Researcher: The target is a GntR family DNA-binding transcriptional regulator from Nocardiopsis, possibly just one domain. The site in question spans helices, strands and loops.

Target sequence: MANTPEQPYLKVLNALRSAVDSGSLSPGDKYPSINELVKEHGVAPTTARRALTKLQEAGIAEPRHGIGWFVTVPPPPQATLEERVASLEVEVRELREQLDSRVS

Starting nanobody: EVQLVESGGGLVQPGGSLRLSCTTSTSLSSFNNNGWYRQAPGKQRELVASINIDGIPYYADSMKGRFTISRDNARNTVFLEMNNLTTEDTAVYYCNARRRRNSYSYEHYWGQGTQVTVSS

Backbone model:
């Protein structure tokens, strides 16, 4: 049971999460607008935005300027950019070695 | 009520291409989103691509660069062009349409599915 003042935020967040988890909102769909969330839950605009921003931090929401908020799929767990660059450098080196050794 | 009819599935060799079509019985503008899902044997149904009413597409990561979704509002038809197909693309492909029911949910409409088989 959530305590005030976190309960309105958590209700919005959980409603959005549940809709995504159930497939009612799917990747590529728009989330409810800030105004719709305010109207539906009786919350302040900042509370609605906080919930969407939390989903963005989780990789399942993104804002598109002038259009709204969209459901996204978080990228799979992946190496850091640093690790990815290192891996690509190894792959390039190995490919160059294969080309130099030429297998017909 | 709302009917979705897929076509264009079939057997194709690896590296090949197919174009799936989905014709809806109601105007495409009555839906907030149209898309394609697929389900391979033993796997969960997964999104392939979707396109919203504003024409903005979304692709699952593994489909980027190979698949293109589009819509033709005049013909009430959504297309999926699939290129460079591999055996991993073998699945039943389902047309999907979504109409907003309330702030948190969409009513989903599904076609019966069309089989795509990629096999040498």
């Amino acid at each position: 049971m959530a305590n005030t003042p976190e309960q309105p935020y958590l209700k919005v967040l959980n409603a959005l999460r549940s809709a995504v988890d159930s497939g009612s909102l799917s990747p590529g769909d728009k989330y409810p607008s800030i105004n719709e969330l305010v109207k539906e839950h009786g919350v302040a605009p900042t509370t609605a935005r906080r919930a969407l921003t939390k989903l963005q931090e989780a990789g399942i929401a993104e804002p598109r300027h002038g259009i709204g908020w969209f459901v996204t799929v978080p990228p799979p767990p992946q190496a850091t950019l640093e690790e990815r660059v290192a891996s690509l450098e190894v792959e390039v080196r190995e490919l160059r070695e294969q080309l130099d050794s030429r297998v017909s | 009520e709302v009917q979705l009819v897929e076509s264009g599935g079939g057997l194709v060799q690896p590296g090949g291409s197919l174009r799936l079509s989905c014709t809806t019985s109601t105007s495409l503008s009555s839906f907030n989103n149209n898309g394609w899902y697929r389900q391979a044997p033993g796997k969960q149904r997964e999104l392939v691509a979707s396109i919203n009413i504003d024409g903005i597409p979304y692709y699952a990561d593994s489909m980027k660069g190979r698949f293109t979704i589009s819509r033709d509002n005049a013909r009430n038809t959504v297309f999926l062009e699939m290129n460079n197909l591999t055996t991993e693309d073998t699945a039943v492909y389902y047309c999907n349409a979504r109409r907003r029911r309330n702030s948190y949910s969409y009513e989903h409409y599904w076609g019966q599915g069309t089989q795509v088989t990629v096999s040498s």

Modeller: Every structure and outcome here is computed, not measured. Numbering runs sequentially along each chain, without an antibody scheme. The starting binder, our initial working design, has no reliable pose, so its residues have no assignable contacts.

Researcher: Should R100L with S103Q, both in CDR3, be considered a gain-of-binding design?

Modeller: No, it loses predicted binding. Removing a charge and lengthening a polar side chain leaves the pose uncertain, with no contacts to explain the loss.

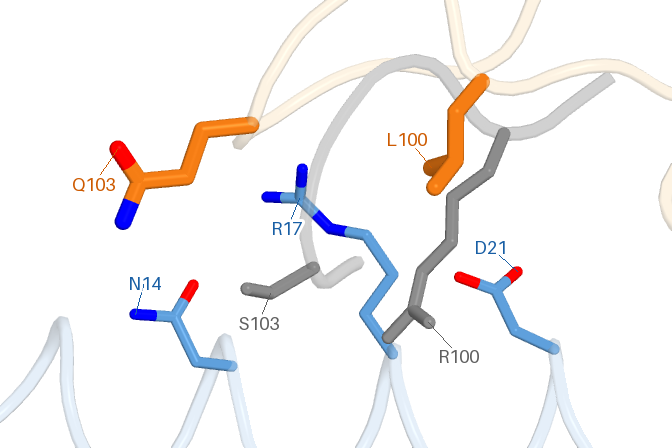
R100L and S103Q near target Asn14, Arg17 and Asp21, with the old binder overlaid on the new pose, old side chains gray, new ones orange and target residues blue. In every panel, a dashed line is a polar contact in that particular model; the discussion ignores those that don't recur across predictions.

Researcher: Does Y58Q in CDR2, with R100Q, lose or gain affinity?

Modeller: It loses predicted affinity. Amides replace a ring and a charge, and the binder still has no dependable placement.

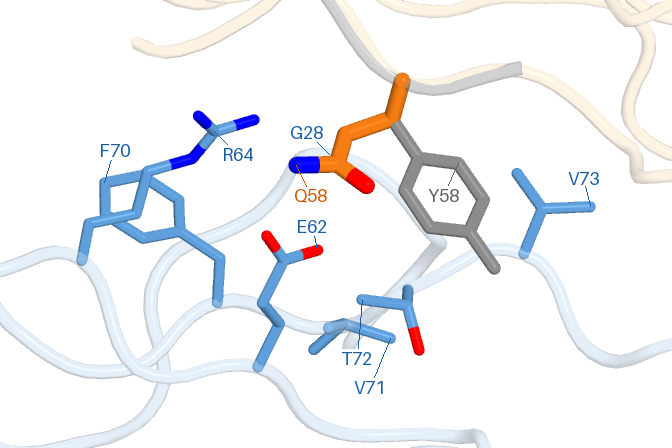
Y58Q near target Gly28, Phe70 and Thr72, with the old binder overlaid on the new pose.

Researcher: Tell me plainly whether Y58F with Y104R, in CDR3, helps or harms binding.

Modeller: It harms predicted binding. One tyrosine loses its hydroxyl and the other becomes a cation, but the pose stays unresolved.

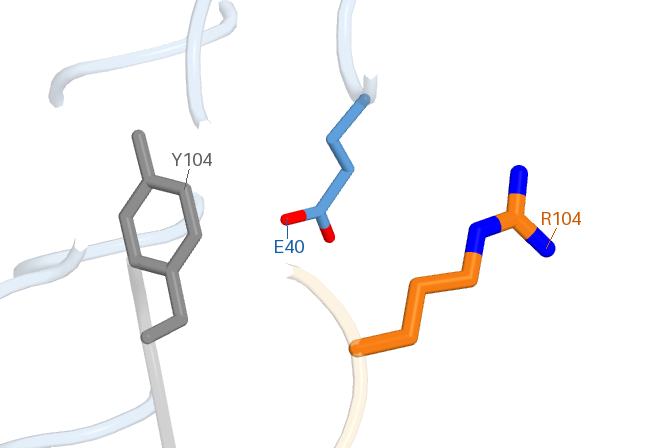
Y104R near target Glu40, with the old binder overlaid on the new pose.

Researcher: Does the nanobody bind better with H108F in CDR3?

Modeller: No, worse, as modelled. Phenylalanine lacks histidine's hydrogen-bonding nitrogens, though without a trustworthy pose the cause is unknown.

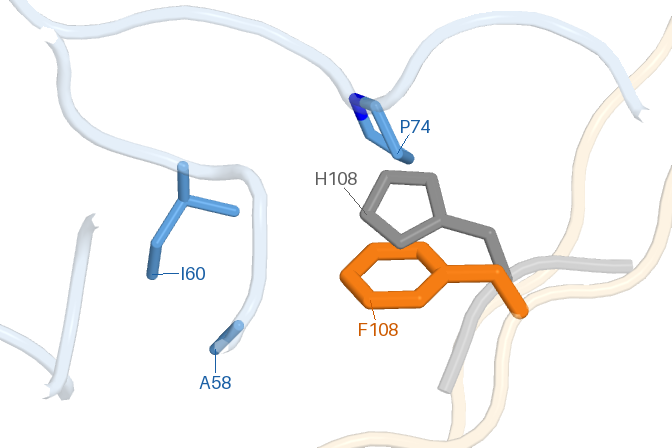
H108F near target Ala58, Ile60 and Pro74, with the old binder overlaid on the new pose.

Researcher: Is S50R in CDR2, with Y106E in CDR3, good or bad news?

Modeller: Bad news: predicted binding suffers. The added charges bring no settled pose.

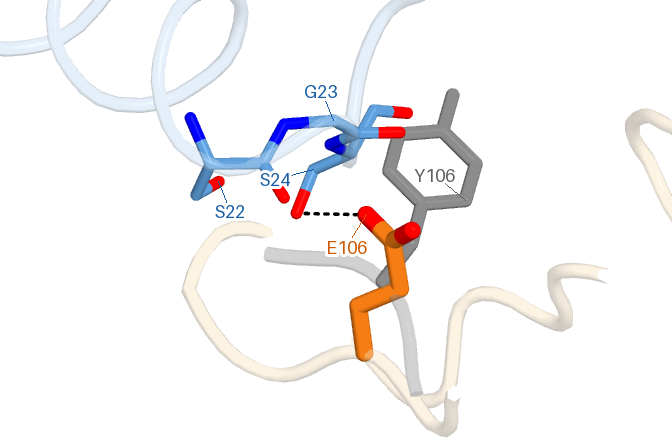
Y106E near target Ser22, Gly23 and Ser24, with the old binder overlaid on the new pose.

Researcher: Does S103D alone count as a gain-of-binding mutation?

Modeller: No, it is predicted to lose binding. The pose remains uncertain with an acid here, and the starting sequence is still the working design.

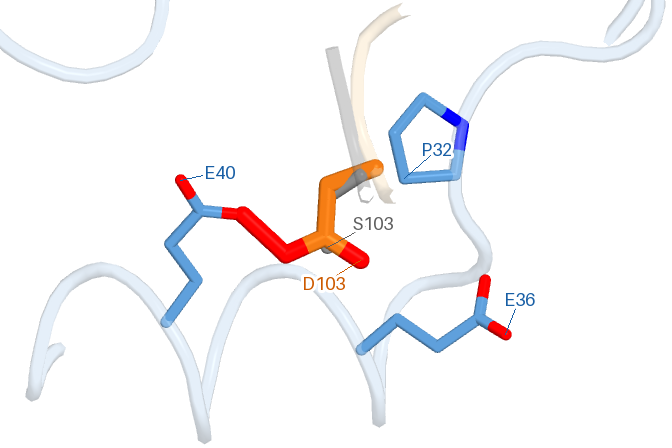
S103D with target Pro32, Glu36 and Glu40.

Researcher: Does S103L lose or gain affinity?

Modeller: It gains a great deal of predicted affinity and becomes the working design. A well-defined pose appears, with binder Leu103 against target Pro32 and the helical Glu36 and Glu40. Leucine probably covers the proline ring and the glutamates' hydrocarbon stems. Serine is small, glutamine is polar, and aspartate could be repelled by those acids.

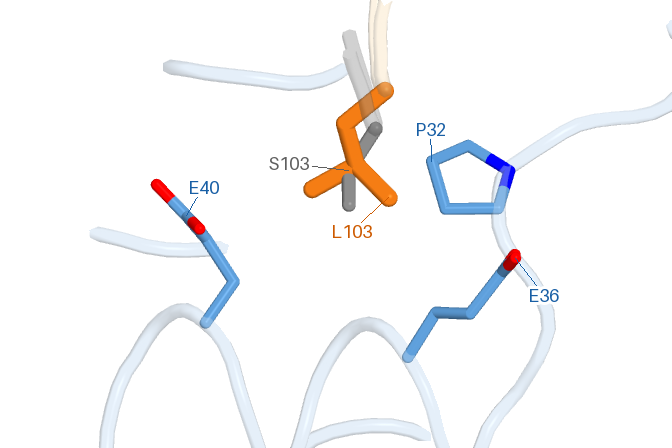
S103L with target Pro32, Glu36 and Glu40.

Researcher: Y58D with L103V changes that leucine and binder Tyr58, which rests on target Pro27, Gly28 and Thr72 and hydrogen-bonds to the Val73 backbone. Does the pair help or harm?

Modeller: It harms predicted binding severely, and the pose becomes unreliable. Aspartate lacks the ring's surface and valine has less reach than leucine; either change could be responsible.

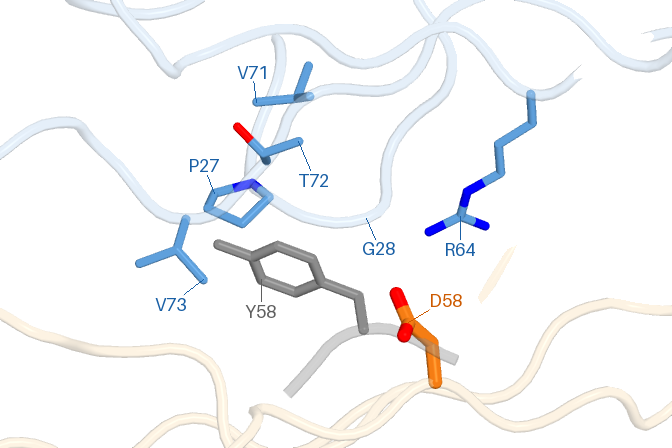
Y58D with target Pro27, Gly28, Thr72 and Val73.

Researcher: Binder Ser105, in CDR3, only grazes target Ser24 and Leu25. Is binding better with S105A?

Modeller: No, it is predicted to be worse. Alanine just brushes target Ser24. Losing the hydroxyl may matter, but such faint contacts explain little.

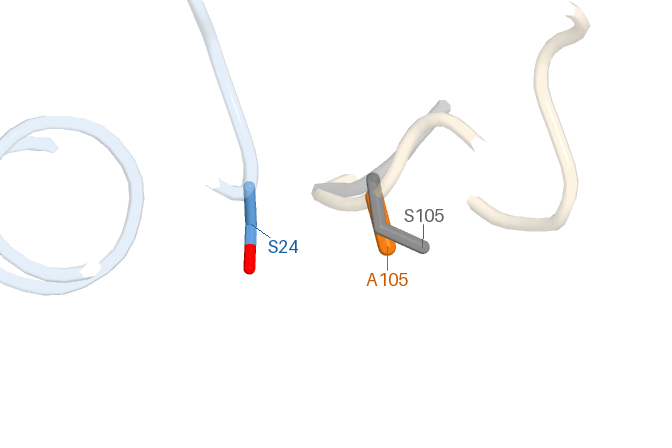
S105A with target Ser24.

Researcher: Take R98L with Y104N, in CDR3. Binder Arg98 lies against target Asp29, forms a salt bridge with it and hydrogen-bonds to the Pro27 backbone. Binder Tyr104 nestles among target Ala15, Leu16, Ala19, Pro32 and Leu37 and hydrogen-bonds to His41. Good or bad news?

Modeller: Bad news: predicted binding drops sharply, leaving no credible pose. Losing the charge pair, the ring in its hydrophobic patch, or both could account for that.

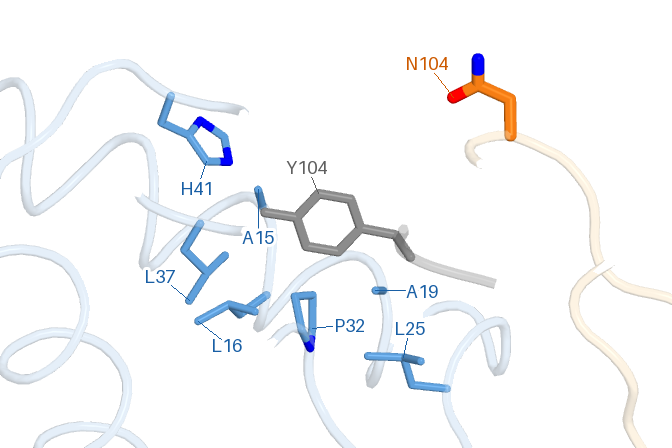
Y104N overlaid on the earlier design's pose, with target Ala15, Leu16, Ala19, Pro32 and His41.

Researcher: Consider P57H with S105A. Binder Pro57, in CDR2, has no consistent target contact, while Ser105 skims target Ser24 and Leu25. Is this a gain-of-binding design?

Modeller: Yes, it gains predicted binding, and both mutations enter the working design. Binder His57 grazes target Arg64, and binder Ala105 skims the same pair as serine. Since S105A alone was worse, the benefit points to P57H. The contacts hardly explain it; perhaps replacing proline relaxes CDR2.

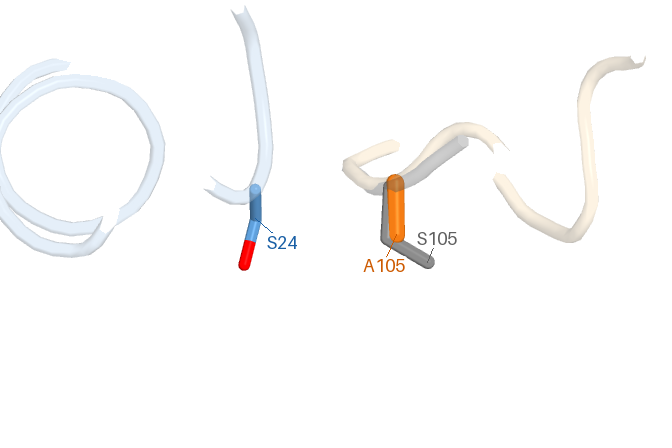
S105A with target Ser24.

Researcher: Now N33M with Y106M. Binder Asn33, in CDR1, hydrogen-bonds to the target's Gly28 backbone. Binder Tyr106 lies on target Leu25 and Asp29, bonds backbone to backbone with Ser24, and hydrogen-bonds to the Lys30 backbone. Is affinity lost or gained?

Modeller: Much predicted affinity is lost. Binder Met33 merely brushes target Gly28, and binder Met106 keeps tyrosine's contacts except the bond to target Lys30. The salt bridges from binder Asp54 to target Lys30 and from binder Arg100 to target Glu36 also vanish, while that arginine gains a hydrogen bond to the target's Lys30 backbone. Methionine likely cannot satisfy this loop's polar backbone, though neither mutation is isolated.

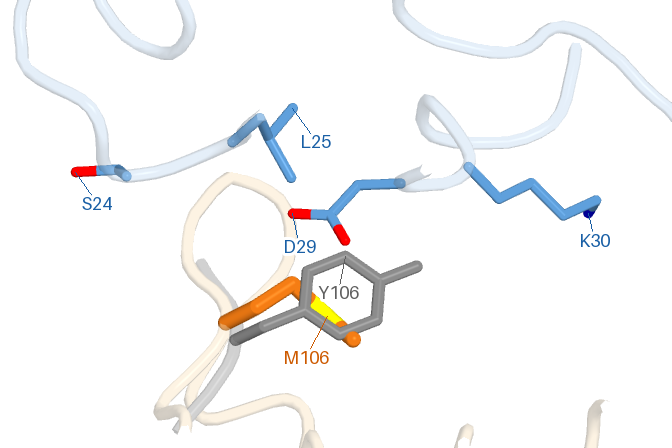
Y106M with target Ser24, Leu25, Asp29 and Lys30.

Researcher: Binder Asn52, in CDR2, contacts target Phe70, and binder Arg98 holds target Pro27 and Asp29. Does N52F with R98K help or harm?

Modeller: It greatly harms predicted binding. Binder Phe52 touches target Gly28, Asp29, Lys30 and Phe70. Binder Lys98 keeps the packing and salt bridge with target Asp29, but hydrogen-bonds to Ser26 instead of the Pro27 backbone. Binder Tyr58 also comes off target Pro27. The ring may crowd the loop, or lysine may miss arginine's bonding geometry. Wider contact need not mean better fit.

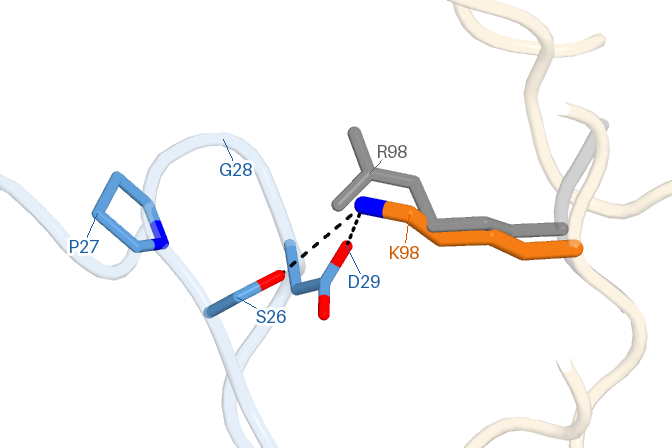
R98K with target Ser26, Pro27, Gly28 and Asp29.

Researcher: Binder Arg100 forms a salt bridge with target Glu36. Does the nanobody bind better with R100W?

Modeller: No, far worse in the prediction, with no dependable pose. This acidic spot seems to favor a positive partner, although tryptophan's bulk could also interfere. The earlier leucine and glutamine designs fit that reading but carried other mutations.

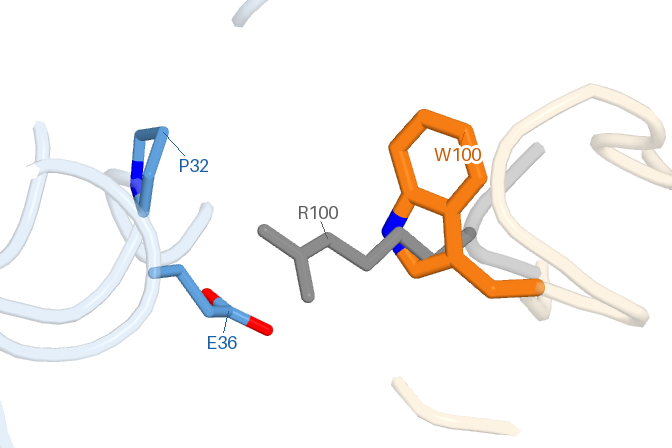
R100W overlaid on the earlier design's pose, with target Pro32 and Glu36.

Researcher: Binder Ile56, in CDR2, sits against target Arg64, Ile67 and Phe70, and binder Ala105 grazes target Ser24 and Leu25. Is I56V with A105L good or bad news?

Modeller: Good news: predicted binding rises, and both join the working design. Binder Val56 keeps isoleucine's partners, while binder Leu105 rests against target Ser24. Fuller contact from leucine or an easier fit for valine could explain the gain; their effects cannot be separated.

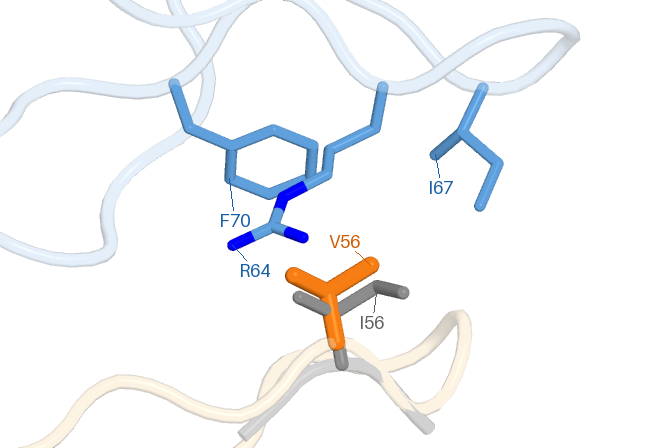
I56V with target Arg64, Ile67 and Phe70.

Researcher: Binder Tyr104 now contacts target Ala15, Leu16, Ala19 and Pro32 and hydrogen-bonds to His41. Should Y104G be considered a gain-of-binding mutation?

Modeller: No, it loses predicted binding heavily, and the pose is no longer reliable. Glycine probably leaves the hydrophobic patch uncovered and loosens CDR3. The designs with arginine or asparagine here also fared worse, consistent with tyrosine being an anchor.

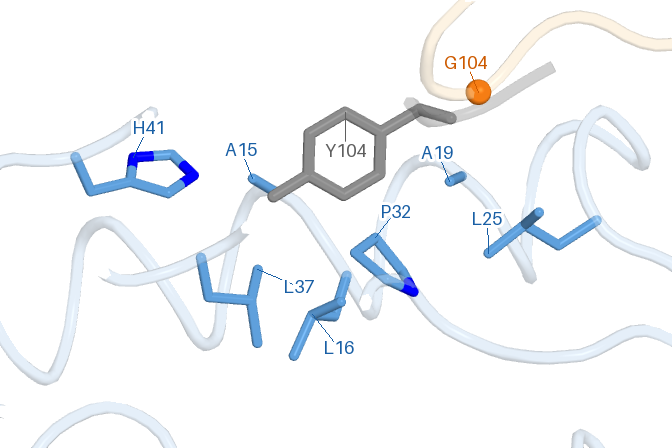
Y104G overlaid on the earlier design's pose, with target Ala15, Leu16, Ala19, Pro32 and His41.

Researcher: Which design is best overall?

Modeller: The one carrying I56V, P57H, S103L and S105L relative to the start. Its predicted binding is far better, with a confidently modelled interface.

Final sequence: EVQLVESGGGLVQPGGSLRLSCTTSTSLSSFNNNGWYRQAPGKQRELVASINIDGVHYYADSMKGRFTISRDNARNTVFLEMNNLTTEDTAVYYCNARRRRNLYLYEHYWGQGTQVTVSS

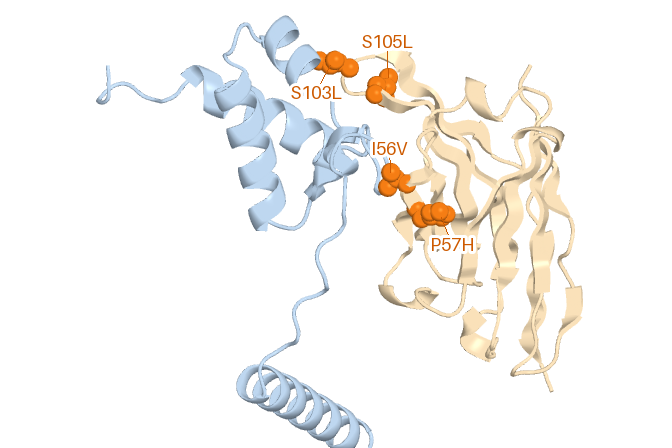
The whole final complex, with the target pale blue, the binder pale orange and side chains that differ from the start as orange spheres.

Researcher: What does this target want from a binder?

Modeller: The predictions most clearly favor a CDR3 with leucine at 103 over target Pro32 and the glutamate stems, tyrosine at 104 on the hydrophobic helical patch, and positive arginine at 100 facing target Glu36.

Along the target loop from Ser24 to Lys30, they favor hydrogen-bonding side chains: binder Asn33, Arg98, Tyr106 and His108, which bonds to target Ser26. Binder Tyr58 and framework Leu47 cover target Pro27, and binder Asp54 pairs with target Lys30. Support here comes mostly from paired mutations or contacts alone. Histidine is favored at binder position 57, as is the nonpolar combination of Val56 and Leu105.

The predictions argue against an acid at binder position 103, alanine alone at 105, stripping the ring from 104, or tryptophan at 100. More tentatively, they disfavor bulk at 52 and trading hydrogen bonds to the target's backbone for nonpolar contact.